# A nanobody against a carboxymuconolactone decarboxylase-like protein

A phenylalanine on one of the target's helices offered an aromatic foothold in a site otherwise rich in charged side chains. The target was a bacterial carboxymuconolactone decarboxylase-like domain-containing protein, and the binder was a nanobody. All structures and effects described here came from computational prediction and may not reflect real binding.

Target sequence: MREADDKVARGKERIEAMGKAFFVEALERNDAEMLKQMESLQDWAGRDGALLARIKTLMSLLGDAILGHAEGVRAIAQRARDQGATEQEIAETVRMAFLCAGLPGLVTGTHAFGK

Starting nanobody: DVQLVESGGGLVQAGGSLRLSCAASGFTFKTYSMYWGRQAPGKGREWVSGINAIGNKTAYASSVKGRFTISRDNAKNTLYLQMNNLKPEDTALYYCVKPRFFGPGFDYGEEPVLYWGQGTQVTVSS

Co-folded model of the target and the binder:
């Protein structure tokens, strides 16, 4: 097995590229406080509570599937796996995307099964 | 408020070992994948190793595979790098690295921003 194909190997790509997200750069220039608050809220809301962090991550996957954000679905599905989510849990989350948003939600949700 | 504080670096002869630690605070450590990066004198930063949030998957740069071991203790909010059989080319400033946002950093089709610690120096003499 080549560890370069692992989810952790994708972290290698991020580090080596040293790239920046466009909206992060825009917020740093135009409203750094909003960026700080967003990061804090994400961390606070995403930690274990009544729902485990893994489940909240799957809920975020569902949200991106509904909104049509295929790249987000792919990324969030991998974060869920990194937090211990099973393929069955991911598949059930994709089922909910169909229930919530019909075929568009389902189609976008299938990016959770890709690489 | 994110703080990543590396320690455990030092001067060691080739073939020797060091164990690096990174004390993390200001975020929920156990929900994030974590990485080690390094920067040799006059070189760009490079990825060394990574570990997923629950600690059961790891990856390594080919130059260190078999010699370095990444691990984490989520109860202590600490990331580790055990470095064995050190070589002069391993001489670098070693950094603990955290993804800035949830997810692997491809949200909205853009590359992620990373938090880097202050670094701990490892110097390997021949």

Residues are numbered sequentially along each chain, without an antibody numbering scheme. Every substitution was in the nanobody, and each mutant was compared with the parent sequence, the best design up to that point.

## 1. Y32R and P104N

Y32 in CDR1 hydrogen-bonded to target D43, while P104 in CDR3 grazed target I76. The predicted outcome was essentially no change in affinity, and the parent sequence stayed. R32 formed a salt bridge with D43 and N104 found no lasting partner, so the mutant may simply have traded one polar link for another.

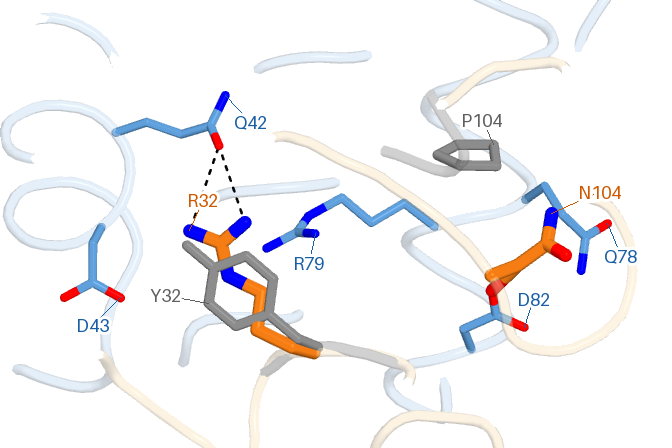
P104N and Y32R near target D43 and R79, with the old binder laid onto the new pose, old side chains in gray, new ones in orange and target residues in blue. Each close-up shows one of several predicted models, with close polar atoms joined by dashes; the description keeps to bonds found in a majority of the models.

## 2. Y35K, F102L and L114F

Y35 in CDR1 rested on target G11 and I15, and L114 in CDR3 also touched I15. F102 in CDR3 packed against target Q42 and R79, its backbone hydrogen-bonding to Q42. With these substitutions, predicted binding held about steady, and none was adopted. The pose shifted, all three new side chains made only glancing contact, and binder S33 lost its hydrogen bond to target D82. The contacts did not explain why this cost so little.

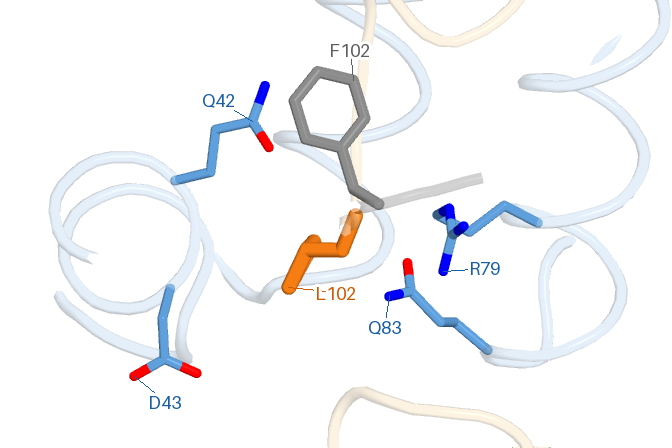
F102L beside target Q42 and R79.

## 3. S33I, F102Q and G103I

S33 in CDR1 hydrogen-bonded to target D82, F102 lay against target Q42 and R79, and G103 in CDR3 brushed R79. Our model estimated that the substitutions diminished binding, and they were dropped. The mutant could not be placed reliably on the target. Losing the serine hydroxyl, removing the aromatic ring or stiffening the loop could each have contributed.

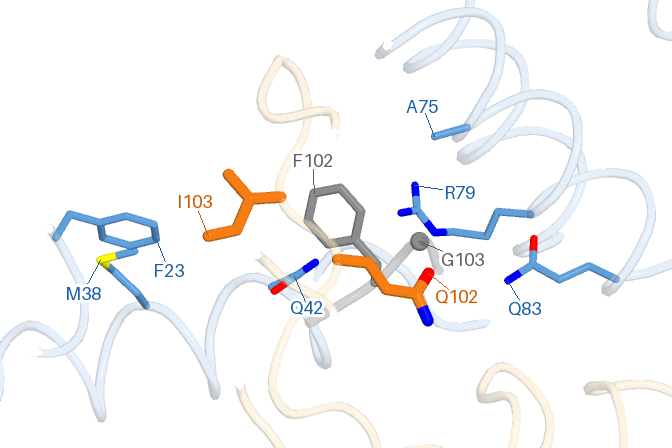
F102Q and G103I near target Q42 and R79.

## 4. Y35L and P104W

Y35 covered target G11 and I15, and P104 lightly touched target I76. Affinity was predicted to be roughly unchanged, leaving the parent sequence in place. In a shifted pose, L35 had no stable contact and W104 only skimmed target A75 and D82. Binder F101 gained a backbone hydrogen bond to target R79 while binder Y108 left target F23, changes that may have offset each other.

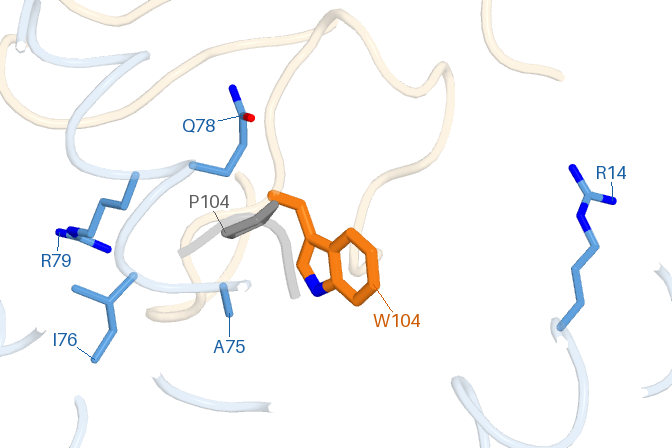
P104W near target A75, I76 and R79.

## 5. R100I, F102N and G103E

R100 in CDR3 formed salt bridges with target E28 and E39. Next along the loop, F102 contacted target Q42 and R79, and G103 just reached R79. Introducing the substitutions gave looser predicted binding, so they were discarded. No dependable pose emerged. Isoleucine cannot pair with glutamates, a plausible cost, but the other substitutions could also have been responsible.

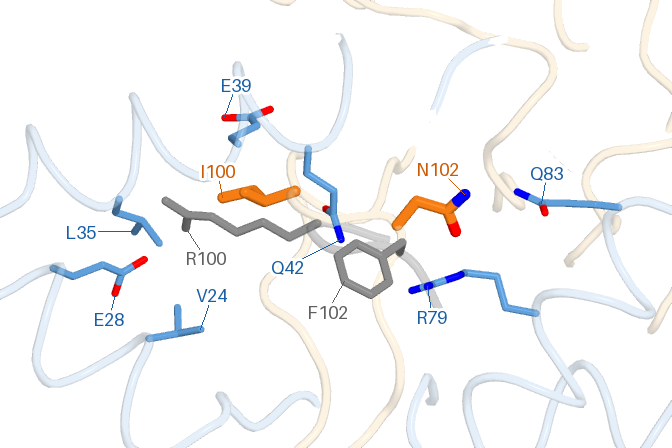
F102N and R100I near target E28, E39, Q42 and R79.

## 6. S33I and F102Q

This mutant replaced S33, the partner of target D82, and F102, which leaned on target Q42 and R79, while leaving G103 alone. The model estimated weaker binding, and the parent sequence was retained. The pose was again uncertain. G103I was therefore not needed for the loss in mutant 3, although the remaining substitutions could not be separated.

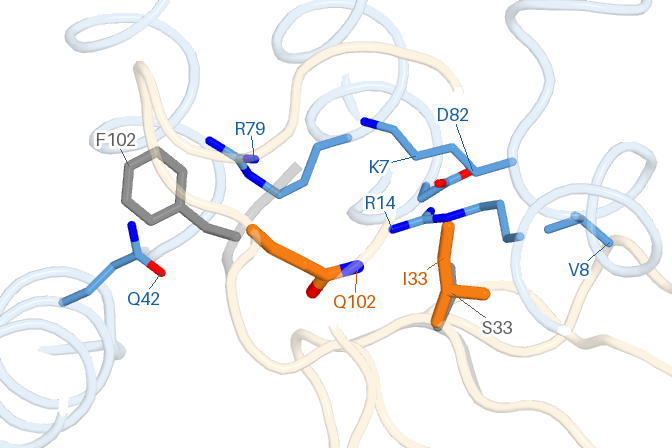
F102Q and S33I near target Q42, R79 and D82.

## 7. A53K and T58N

In CDR2, binder A53 sat against target Q83, whereas T58 had no consistent contact. The prediction was a loss of affinity, and neither substitution was kept. Without a trustworthy pose the cause was unclear, but a long, charged lysine may have fitted poorly where a methyl group had been enough.

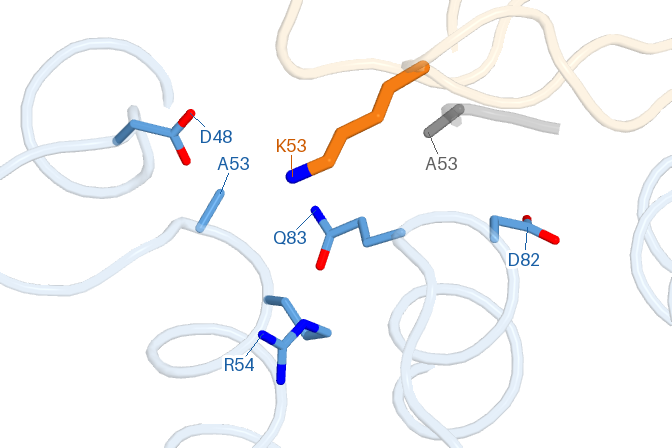
A53K near target D82 and Q83.

## 8. T28N and G103W

T28 in CDR1 hydrogen-bonded to target D43 and R47 and packed on R47, while G103 made slight contact with target R79. With both replaced, predicted binding stayed about level, so the parent sequence remained.

The pose moved. W103 packed against target Q42, G46, K56, T57 and S60, hydrogen-bonding to T57 and, through its backbone, to Q42. Binder F102 and P104 also gained contacts. N28 kept the packing and the backbone bond to D43 but lost threonine's other hydrogen bonds, which may have cancelled any benefit from the tryptophan.

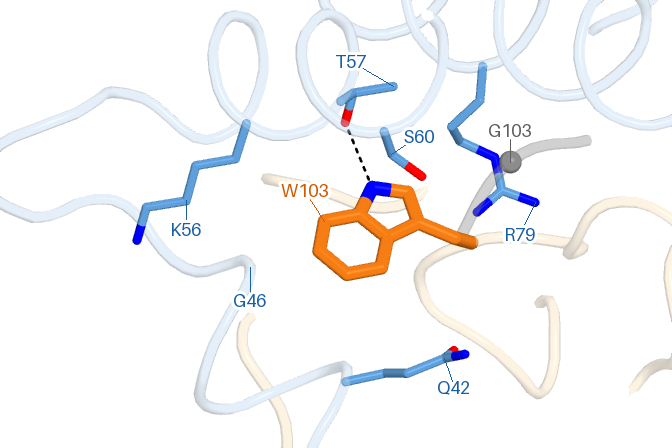
G103W among target Q42, G46, K56, T57 and S60, with the old binder laid onto the new pose.

## 9. F27T, I54L and F102D

F27 in CDR1 grazed target D43. I54 in CDR2 packed on target Q83 and shared a backbone hydrogen bond with target D82, and F102 rested on target Q42 and R79. Our model estimated that this combination reduced binding, and it was set aside. No reliable pose was found. Aspartate might have paired with R79, but it would have been a poor replacement for the ring's broad nonpolar surface. The other substitutions remained suspects too.

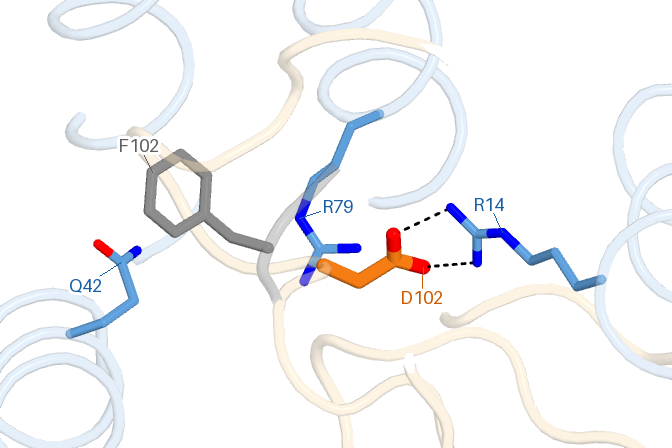
F102D near target Q42 and R79.

## 10. F27N, S33Y and V97W

F27 lay at the edge of target D43, S33 bonded to target D82, and V97 in CDR3 touched target I15. The expected result was lower affinity, and the parent sequence stood. The mutant's placement was uncertain. Large rings at 33 and 97 may have crowded the interface, or losing F27, which often supports CDR1 in nanobodies, may have unsettled that loop.

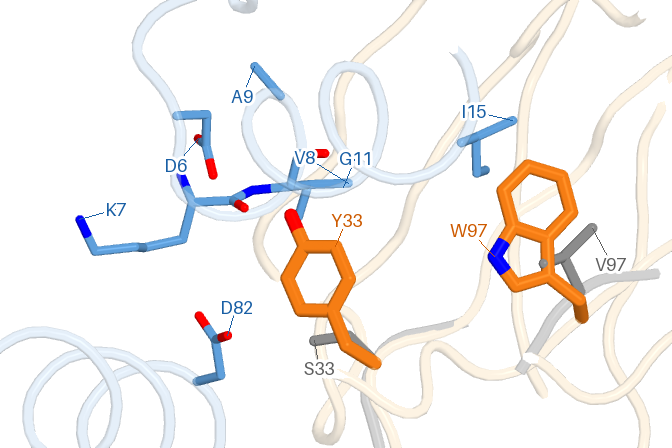
S33Y and V97W near target I15 and D82, with the mutant laid onto the earlier design's pose.

## 11. Y35F and A53D

Y35 packed against target G11 and I15, and binder A53 against target Q83. Introducing this pair loosened predicted binding, and it was not carried forward. There was no convincing pose to inspect. Y35F removed only a hydroxyl, whereas A53D put a negative charge near target D82, making it the likelier but unproven cause.

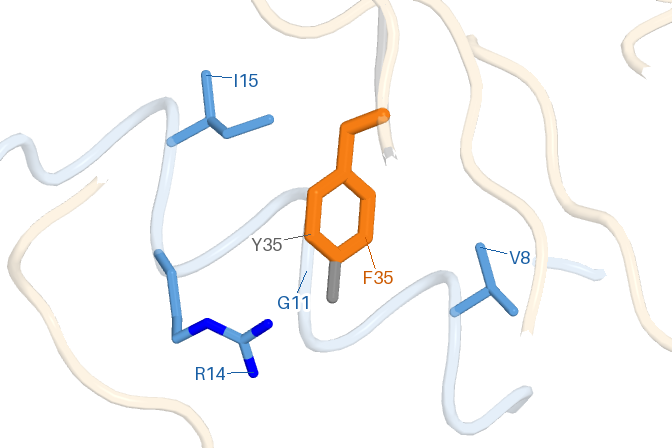
Y35F near target G11 and I15, with the mutant laid onto the earlier design's pose.

## 12. Y35L and E110D

Y35 lay on target G11 and I15, while E110 in CDR3 skimmed target K20 and A21. The model estimated that the substitutions boosted binding, and this mutant became the parent sequence.

The pose shifted, with L35 still packing on G11 and I15. Binder Y32 exchanged its hydrogen bond to target D43 for packing on target R79. D110 sat near the like-charged target E71, so the new contacts did not readily explain the gain. Y35L had brought no improvement alongside P104W, suggesting that E110D or the particular pairing mattered.

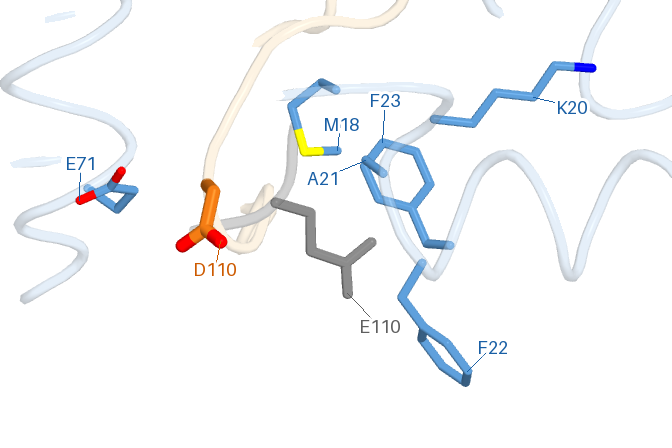
E110D near target K20, A21 and E71.

## 13. K57R and F106Y

In the new parent sequence, K57 in CDR2 formed a salt bridge with target E3 and packed on target A4 and K7, close to the latter's positive charge. F106 in CDR3 rested on target F23. The predicted outcome was a large gain of affinity, and both substitutions were carried forward.

Y106 preserved the aromatic contact, while R57 had no persistent partner. Binder F101 gained packing on target I76, and binder D107 on target E71. Hydrogen bonds from binder T31 to target R79 and binder Y115 to target E39 disappeared. Better seating of CDR3 or relief of the repulsion with K7 may have helped, but neither substitution was tested alone.

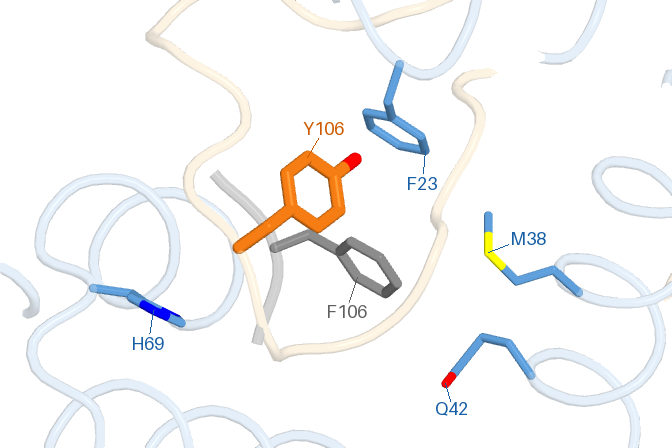
F106Y beside target F23.

## 14. N56S, P99I and V113I

Neither N56 in CDR2 nor P99 in CDR3 held a steady contact, and V113 in CDR3 only brushed target V24. With these substitutions, the model showed tighter binding, and the mutant became the parent sequence.

I113 packed on target A21, binder L114 settled against target G19, and binder Y32 regained its hydrogen bond to target D43. The larger isoleucine may have fitted this target loop better. S56 and I99 still lacked stable partners, though either could have helped by reshaping its own loop.

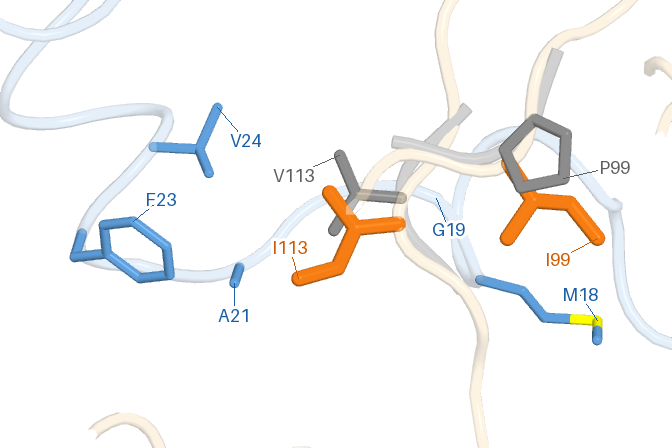
V113I and P99I near target G19, A21 and V24.

## 15. Y32R and P104E

Y32 now hydrogen-bonded to target D43 and packed on target R79, while P104 rested on target S60. Our model estimated that the substitutions greatly diminished binding, and both were rejected.

The pose shifted, and R32 lost steady contact. E104 formed a salt bridge with R79, but binder F101 moved from target I76 and R79 to target M38 and E39, and binder F102 left target V24. The new charge pair may have come at the expense of CDR3 packing. Y32R had been tolerated in mutant 1, so P104E or the changed parent sequence probably mattered.

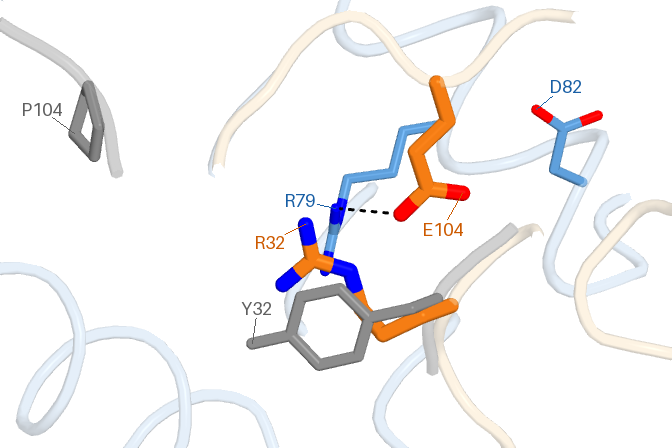
P104E and Y32R near target R79 and D82, with the old binder laid onto the new pose.

## The resulting design

Mutant 14 was the best overall, carrying Y35L, N56S, K57R, P99I, F106Y, E110D and V113I. It had a confidently modelled interface and was predicted to bind far better than the starting nanobody.

Final nanobody: DVQLVESGGGLVQAGGSLRLSCAASGFTFKTYSMLWGRQAPGKGREWVSGINAIGSRTAYASSVKGRFTISRDNAKNTLYLQMNNLKPEDTALYYCVKIRFFGPGYDYGDEPILYWGQGTQVTVSS

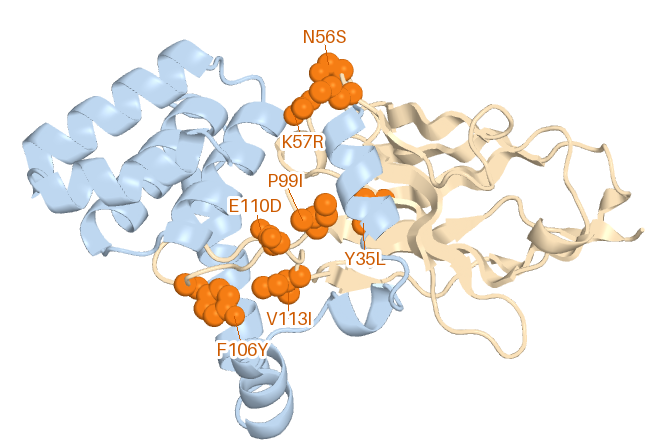
The whole final complex, with the target in pale blue, the binder in pale orange and side chains that differ from the start as orange spheres.

## What the predictions favored

The predictions favored aromatic CDR3 side chains within a polar rim. In the final model, binder F102 covered target F23, V24, L35, M38 and E39, and binder Y106 also met F23. Binder F101 lay on target Q42, I76 and R79. Nonpolar I113 and L114 of the binder rested on target A21 and G19.

Around them, the target's acidic residues took positive or hydrogen-bonding partners. Binder R100 paired with E28 and E39, K98 with E39, and K30 with D48. Binder T28 and Y32 bonded to D43. Target D82 engaged binder S33, the backbone at 53 and 54 and, in this final model, R57.

The predictions argued against polar replacements for binder F102, larger residues at 33, charge at 53 and removal of R100, although each was tested only alongside other substitutions. Added contacts did not guarantee higher predicted affinity, and a new salt bridge was best avoided when it came with displaced aromatic packing.